# Antibody Fv design against acyl-coenzyme A thioesterase 13

The binder, an antibody Fv, covers a largely hydrophobic surface of acyl-coenzyme A thioesterase 13, made up of an N-terminal strand, a neighbouring helix and the loops that follow them. All structures and outcomes here are computed, and none of these binders has been made or assayed.

Target sequence: MVRKVTLVSAAPGKVICEMKVEEQHTNKTGTLHGGMTATLVDVISSLALLCTERGTSGVSVDMNITYISPVKMGEDILITAHVLKEGRSISFASVDLTNKATGKLIAQGRHTKHMGNRPSEGNVKKSNNERPE

Starting design: VH: DVQLQESGPSLVKPSQTLSLTCSVTGDLSSLPFWSWIRKFPGNRLEYMGYVFEDDYIYYNPSLKSRISITRDTSKNQYYLDLNSVTTEDTATYYCANFLGEYWGQGTLVTVSA VL: DIVLTQSPATLSVTPGNSVSLSCRASQSISAYIHWYQQKSHESPRLLIKFNTFRLSGIPSRFSGSGSGTDFTLSINSVETEDFGMYFCQQPIIKDSTFGGGTKLEIK

Computed backbone of the complex, before any changes:
């Protein structure tokens, strides 16, 4: 599946992308397919986690998506991801899809991820302060 | 961790196509967001472009008509093709991840008759 | 395009002294600056990402600061291993660009 996603900006814990909705992204009614929305939530929230001091995207624990309004072929969407909290083991991110021209909310996603192994260079400081697991 | 290694010819003749490969090893769960950068004689760095999941390819406008960045996910390889080279394309070429956290060793490519 | 101007072009320093390297953006950026070190015959090494996040393994004498258009890399008590080229990069705002570099050399 070809995804024509353009990266607009990235800052610590925040990423904005845009995409024009094209035929390959749509269902039979010519609106953005829910599976494509879920893919955007997954990938773009992971990119936001890469844009943090920790710089890892982890693995998915839970992903919740609320589909609010359709968007049609030919329209542009903005995909805005935020890291809401980066905990020691669990990180939380949100993703909003909005219609670029109107600002209308298309979908909201929440993505909870397990961060896995910590960078090895940080283990010295963690072992000074951490309890056994 | 991720390791990157550039490979390809060290000498290319003017008007030919410069073709380089970046091989990626290590953590295969990384996002597929990879870049090519070159360093000219005199220490000027130029960001050439990137590829993100085949869905988005960015090319520096100064190179847009000549550059192609592609990938083969089955081999974890990324390719740079630069057409119609001149002596001004002589540089050390690097692949790196999008945020610049991992760089290859670099490969010097000289364009000369 | 956003132009990054690094100054000075060359900075001579005696080991043990502290220095500041400047990177100025041609327009205000809410995004941050990456700082790289490149020694002779080596690949660039990312020191600091997003202005203030020092990468693992980078000595604490390196720090980044600034906002808007004016960004600074500080090196407290320069060591002999620190001599080389330093580059700033704005990593994203449509087009990633690098500054022209500052050469840090022994006085």

Numbering is sequential along each chain and follows no antibody scheme. Binder residues are marked VH or VL, and unmarked residues belong to the target. Initially, VH L31, VH F33 and VH F52 lie against the helix, CDR-H2 also reaches the start of the strand, and VH F98 rests on L7. VL covers the strand's far end, P12 and the segment from C51 to E53. Each mutant is built from, and compared with, the best design so far, called the working design.

(1) The edit K to H at position 49 of VL is predicted to be strongly deleterious. This framework lysine hydrogen-bonds to the T52 backbone and lies against E53, whereas the mutant cannot be placed reliably on the target. Histidine, shorter and mostly uncharged, probably cannot make the same bond.

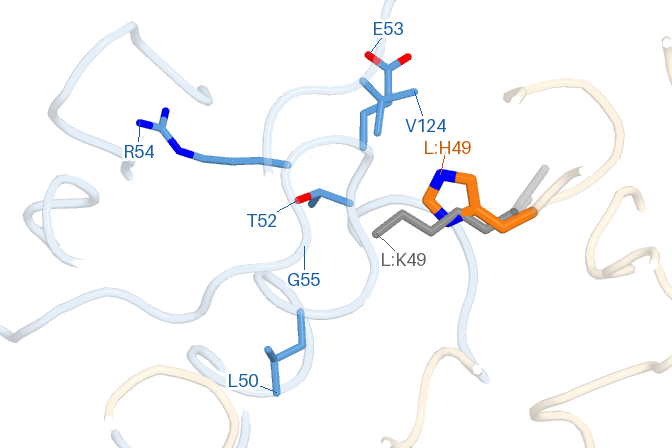
K to H at VL position 49, near target T52, E53 and R54, with the old side chain gray, the new one orange and target residues blue. In every panel, a dashed line is a polar contact in that particular model; the discussion ignores those that don't recur across predictions.

(2) Changing Y to F at position 56 of VH strengthens predicted binding. This CDR-H2 tyrosine touches V5, while phenylalanine also reaches V43 and I44. Losing the hydroxyl plausibly lets the ring settle among the nonpolar side chains between strand and helix. The mutant becomes the working design.

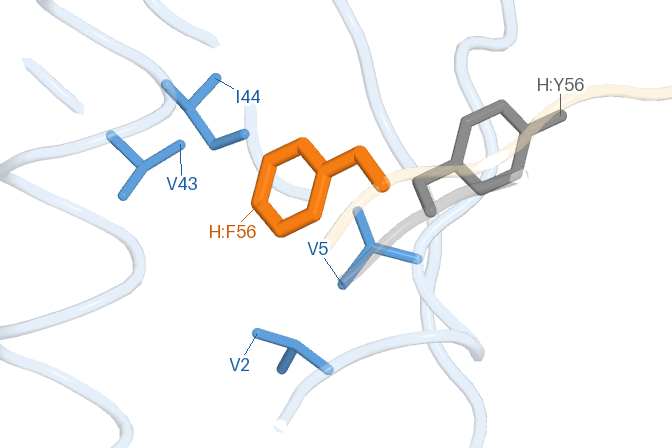
Y to F at VH position 56 beside target V5, V43 and I44, with the old binder superimposed on the new pose.

(3) A mutant combining F to D at position 52 of VH with F to N at position 53 of VL is far inferior by the score. The rings, in CDR-H2 and CDR-L2, contact V43 and E53 respectively, and their replacement leaves no dependable model of the complex. A carboxylate beside the hydrophobic helix may be costly, but either edit could be responsible.

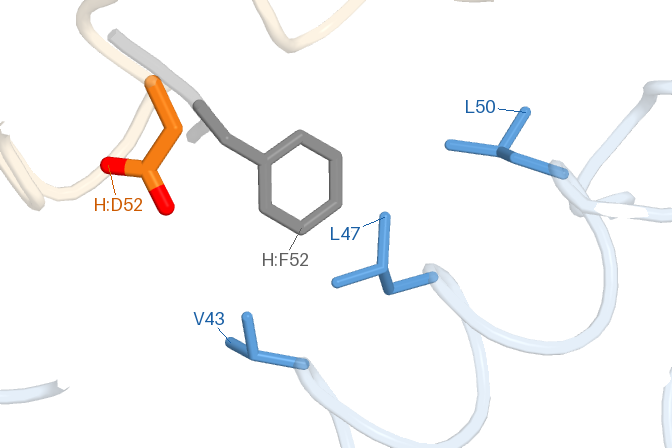
F to D at VH position 52, overlaid on the earlier pose near target V43, L47 and L50.

(4) With F to R at position 52 of VH and F to L at position 53 of VL, predicted binding is much weaker. The same rings are removed from V43 and E53, and the placement is again uncertain. Reversing the charge at one site while keeping the other nonpolar brings no rescue, suggesting that at least one ring matters.

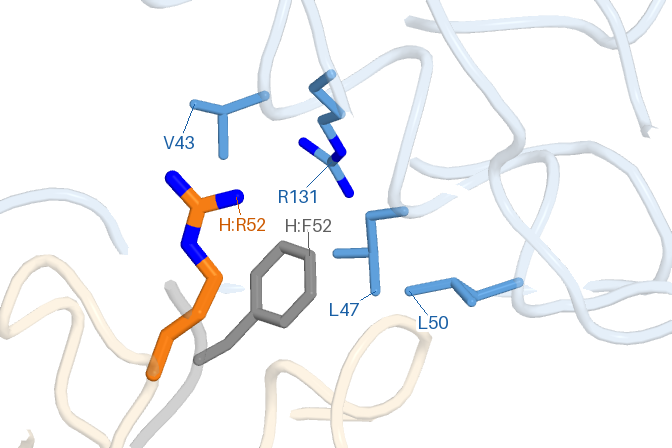
F to R at VH position 52, overlaid on the earlier pose near target V43, L47 and L50.

(5) Together, E to G at position 53 of VH and Y to N at position 32 of VL are predicted to be neutral. Neither residue at the VH site makes a lasting contact. In CDR-L1, asparagine keeps the tyrosine's contact with A10 and bonds to its backbone, but loses A11. As the binder shifts, VH F56 gains T39 and VH D55 loses a backbone bond to R3. These changes may cancel, and neither edit is kept.

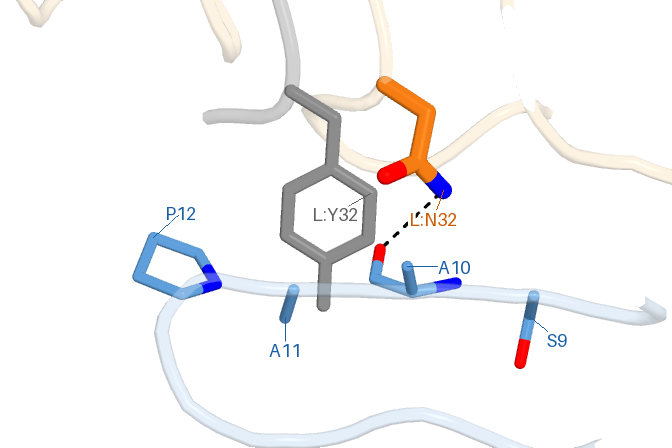
Y to N at VL position 32, with target S9, A10, A11 and P12.

(6) Pairing I to W at position 57 of VH with F to I at position 50 of VL gives a mutant far inferior by the score. Beforehand, VH I57 only grazes R3 and V5, while VL F50 in CDR-L2 sits against P12 and C51. No reliable arrangement emerges afterwards, which could reflect the added bulk, the lost ring or both.

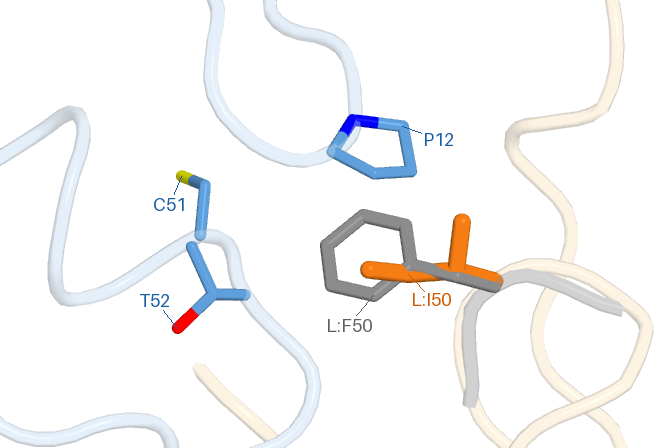
F to I at VL position 50, superimposed on the earlier pose by target P12, C51 and T52.

(7) On its own, F to H at position 50 of VL greatly weakens predicted binding. The phenylalanine's contacts with P12 and C51 give way to a poorly defined complex. Histidine is aromatic but smaller and more polar, so this patch appears to prefer a large nonpolar ring.

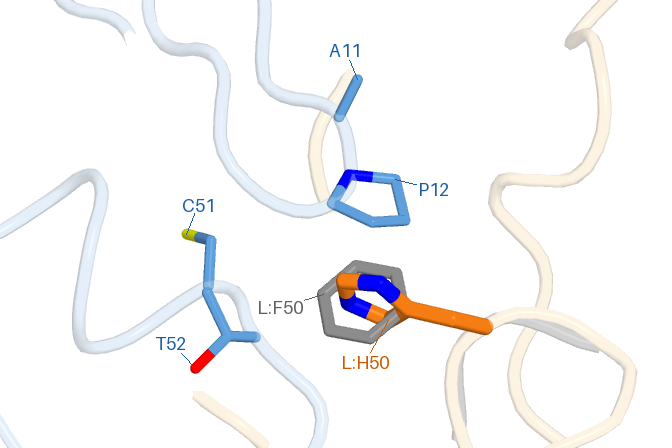
F to H at VL position 50, superimposed on the earlier pose by target A11, P12, C51 and T52.

(8) The edits D to G at position 54 of VH and F to W at position 53 of VL are predicted to be beneficial. The aspartate has no stable contact, whereas glycine hydrogen-bonds to R3 through its backbone, perhaps helped by its flexibility. The broader tryptophan ring keeps E53 and adds P12 and T52. The binder shifts, VH Y50 bonds to the V5 backbone, and VH F56 gains R3 and T39. Both edits are carried forward, with their separate contributions unknown.

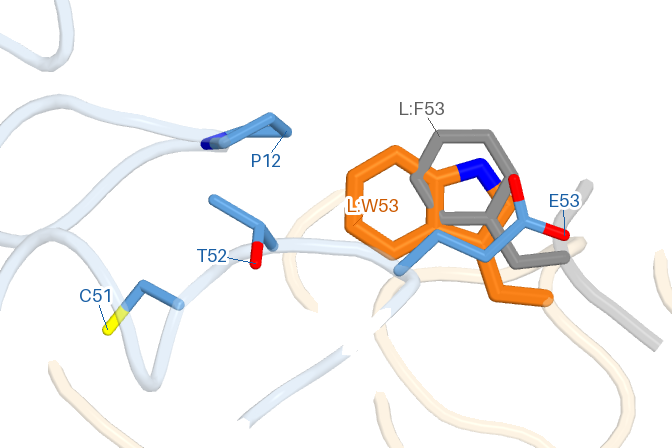
F to W at VL position 53, with target P12, C51, T52 and E53.

(9) The mutant carrying Y to S at position 58 of VH and S to F at position 96 of VL is superior by the score. In CDR-H2, packing on T6 dwindles to light contact with V5 and T6. In CDR-L3, an unengaged serine becomes a ring resting on L7, a plausible hydrophobic gain, though not one tested alone. VH F98 gains C51, VH F33 and VH L99 leave L50, and VH Y50 loses its bond to V5. Both edits enter the working design.

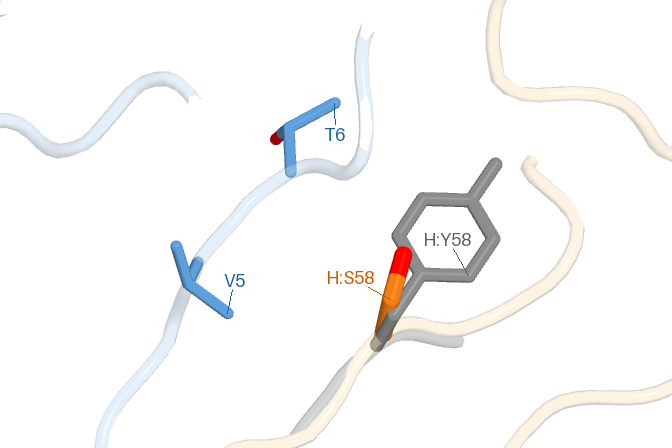
Y to S at VH position 58, beside target V5 and T6.

(10) After F to Y at position 33 and I to V at position 57, both in VH, predicted binding is stronger. The CDR-H1 ring keeps L47, adds V43 and L50, and bonds to the V43 backbone, presumably through its new hydroxyl. Valine preserves the isoleucine's packing on V2 and K4 and its backbone bonds with R3 and V5, so tyrosine seems the likelier contributor, although it is not isolated. Elsewhere, VH S58 settles against V5 and replaces VH Y50 in bonding to the L7 backbone, while VH P32 leaves L50. Both edits are retained.

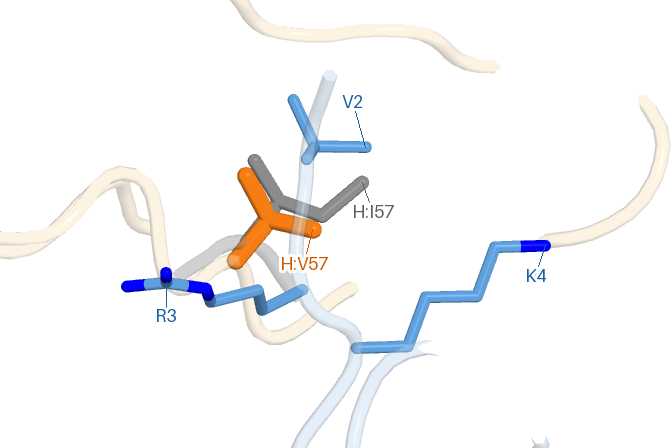
I to V at VH position 57, beside target V2, R3 and K4.

(11) In VL, Y to S at position 32 with I to A at position 92 leaves predicted binding about the same. Serine trades packing on A11 and P12 for a bond to the A10 backbone. Alanine in CDR-L3, like isoleucine, only brushes the strand. Bulk seems dispensable at these sites, and the working design stays as it is.

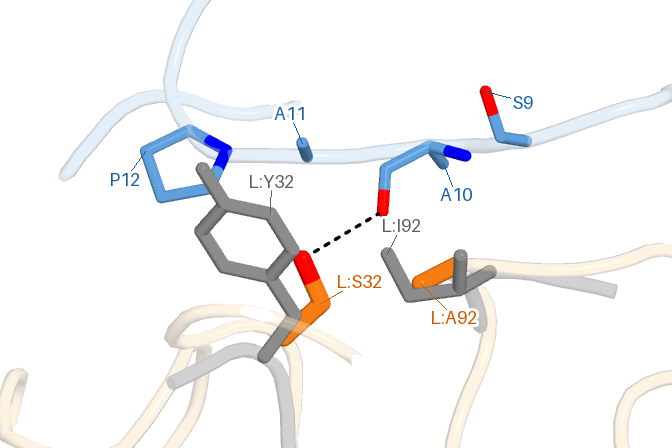
Y to S at VL position 32 and I to A at VL position 92, with target S9 through P12.

(12) Combining F to M at position 52 of VH with F to I at position 50 of VL is predicted to be deleterious. Methionine touches V43 instead of V5 and L47. Isoleucine keeps P12 and C51 and adds T52, but loses A10 and A11. The binder moves, bringing VH S30 onto T56 and VH Y59 onto K4, while VH Y50 leaves L7 and VH S58 loses its V5 packing and L7 bond. Hydrophobicity without ring shape appears insufficient at one or both sites.

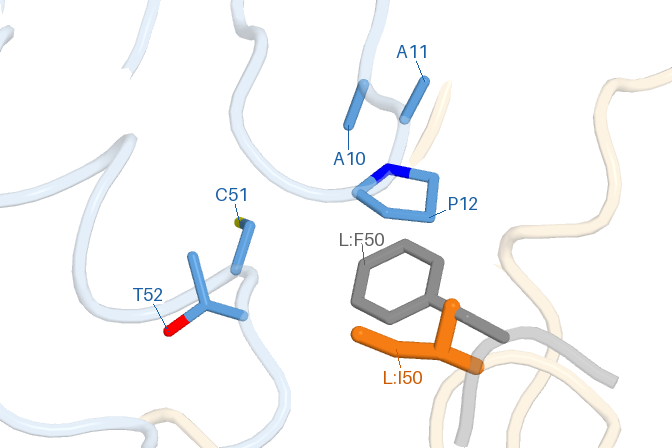
F to I at VL position 50, with target A10, A11, P12, C51 and T52.

(13) The edit F to V at position 98 of VH yields a mutant inferior by the score. This CDR-H3 phenylalanine spans L7, L47, L50 and C51, whereas valine merely skims L47. It is probably too short to bridge strand and helix.

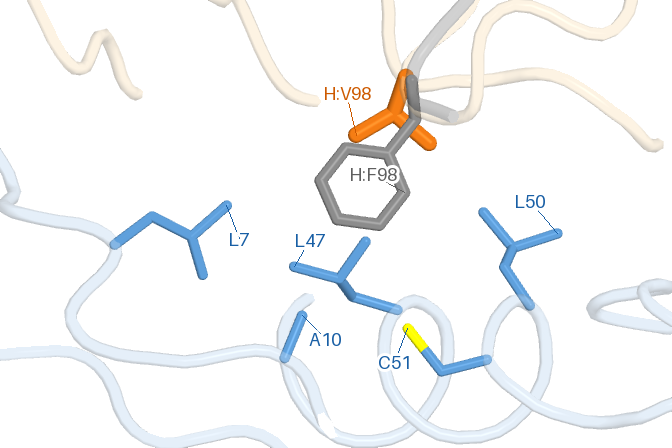
F to V at VH position 98, among target L7, L47, L50 and C51.

(14) Changing K to T at position 94 of VL is predicted to be neutral. This CDR-L3 position keeps its contact with T6 but loses a backbone bond with V8. Meanwhile, VH E53 no longer lies close to the similarly charged D42, which may compensate. The edit is not adopted.

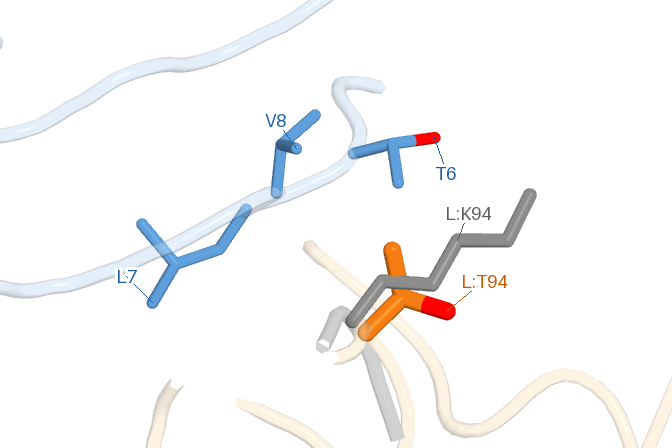
K to T at VL position 94, beside target T6, L7 and V8.

The best design overall is mutant 10, which is far superior to the start by the score and has a confidently modelled interface. Its accumulated edits give VH Y33, VH G54, VH F56, VH V57, VH S58, VL W53 and VL F96.

Final design: VH: DVQLQESGPSLVKPSQTLSLTCSVTGDLSSLPYWSWIRKFPGNRLEYMGYVFEGDFVSYNPSLKSRISITRDTSKNQYYLDLNSVTTEDTATYYCANFLGEYWGQGTLVTVSA VL: DIVLTQSPATLSVTPGNSVSLSCRASQSISAYIHWYQQKSHESPRLLIKFNTWRLSGIPSRFSGSGSGTDFTLSINSVETEDFGMYFCQQPIIKDFTFGGGTKLEIK

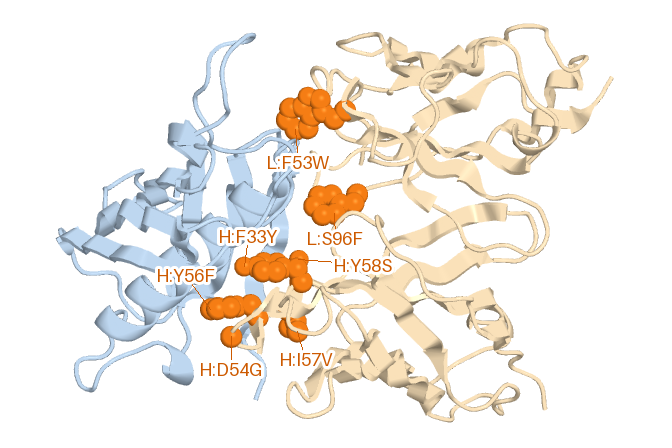
The final complex, with the target pale blue, the binder pale orange and side chains that differ from the start as orange spheres.

The predictions favor aromatic side chains across the hydrophobic surface between strand and helix: phenylalanine at VH positions 52, 56 and 98, accompanied by VH Y33 on the helix and VL F96 on L7. Along the strand they favor hydrogen bonds to the target backbone, made by VH D55, VH V57 and VH S58. Around P12 and C51 to E53, they favor the large rings of VL F50 and VL W53 and the long hydrogen-bond donor VL K49. VH position 53 and VL positions 32, 92 and 94 tolerate the smaller residues tried. The predictions argue against histidine at VL positions 49 and 50 and a short side chain at VH position 98. On the evidence of paired edits only, they also disfavor giving up the rings at VH position 52 and VL positions 50 and 53.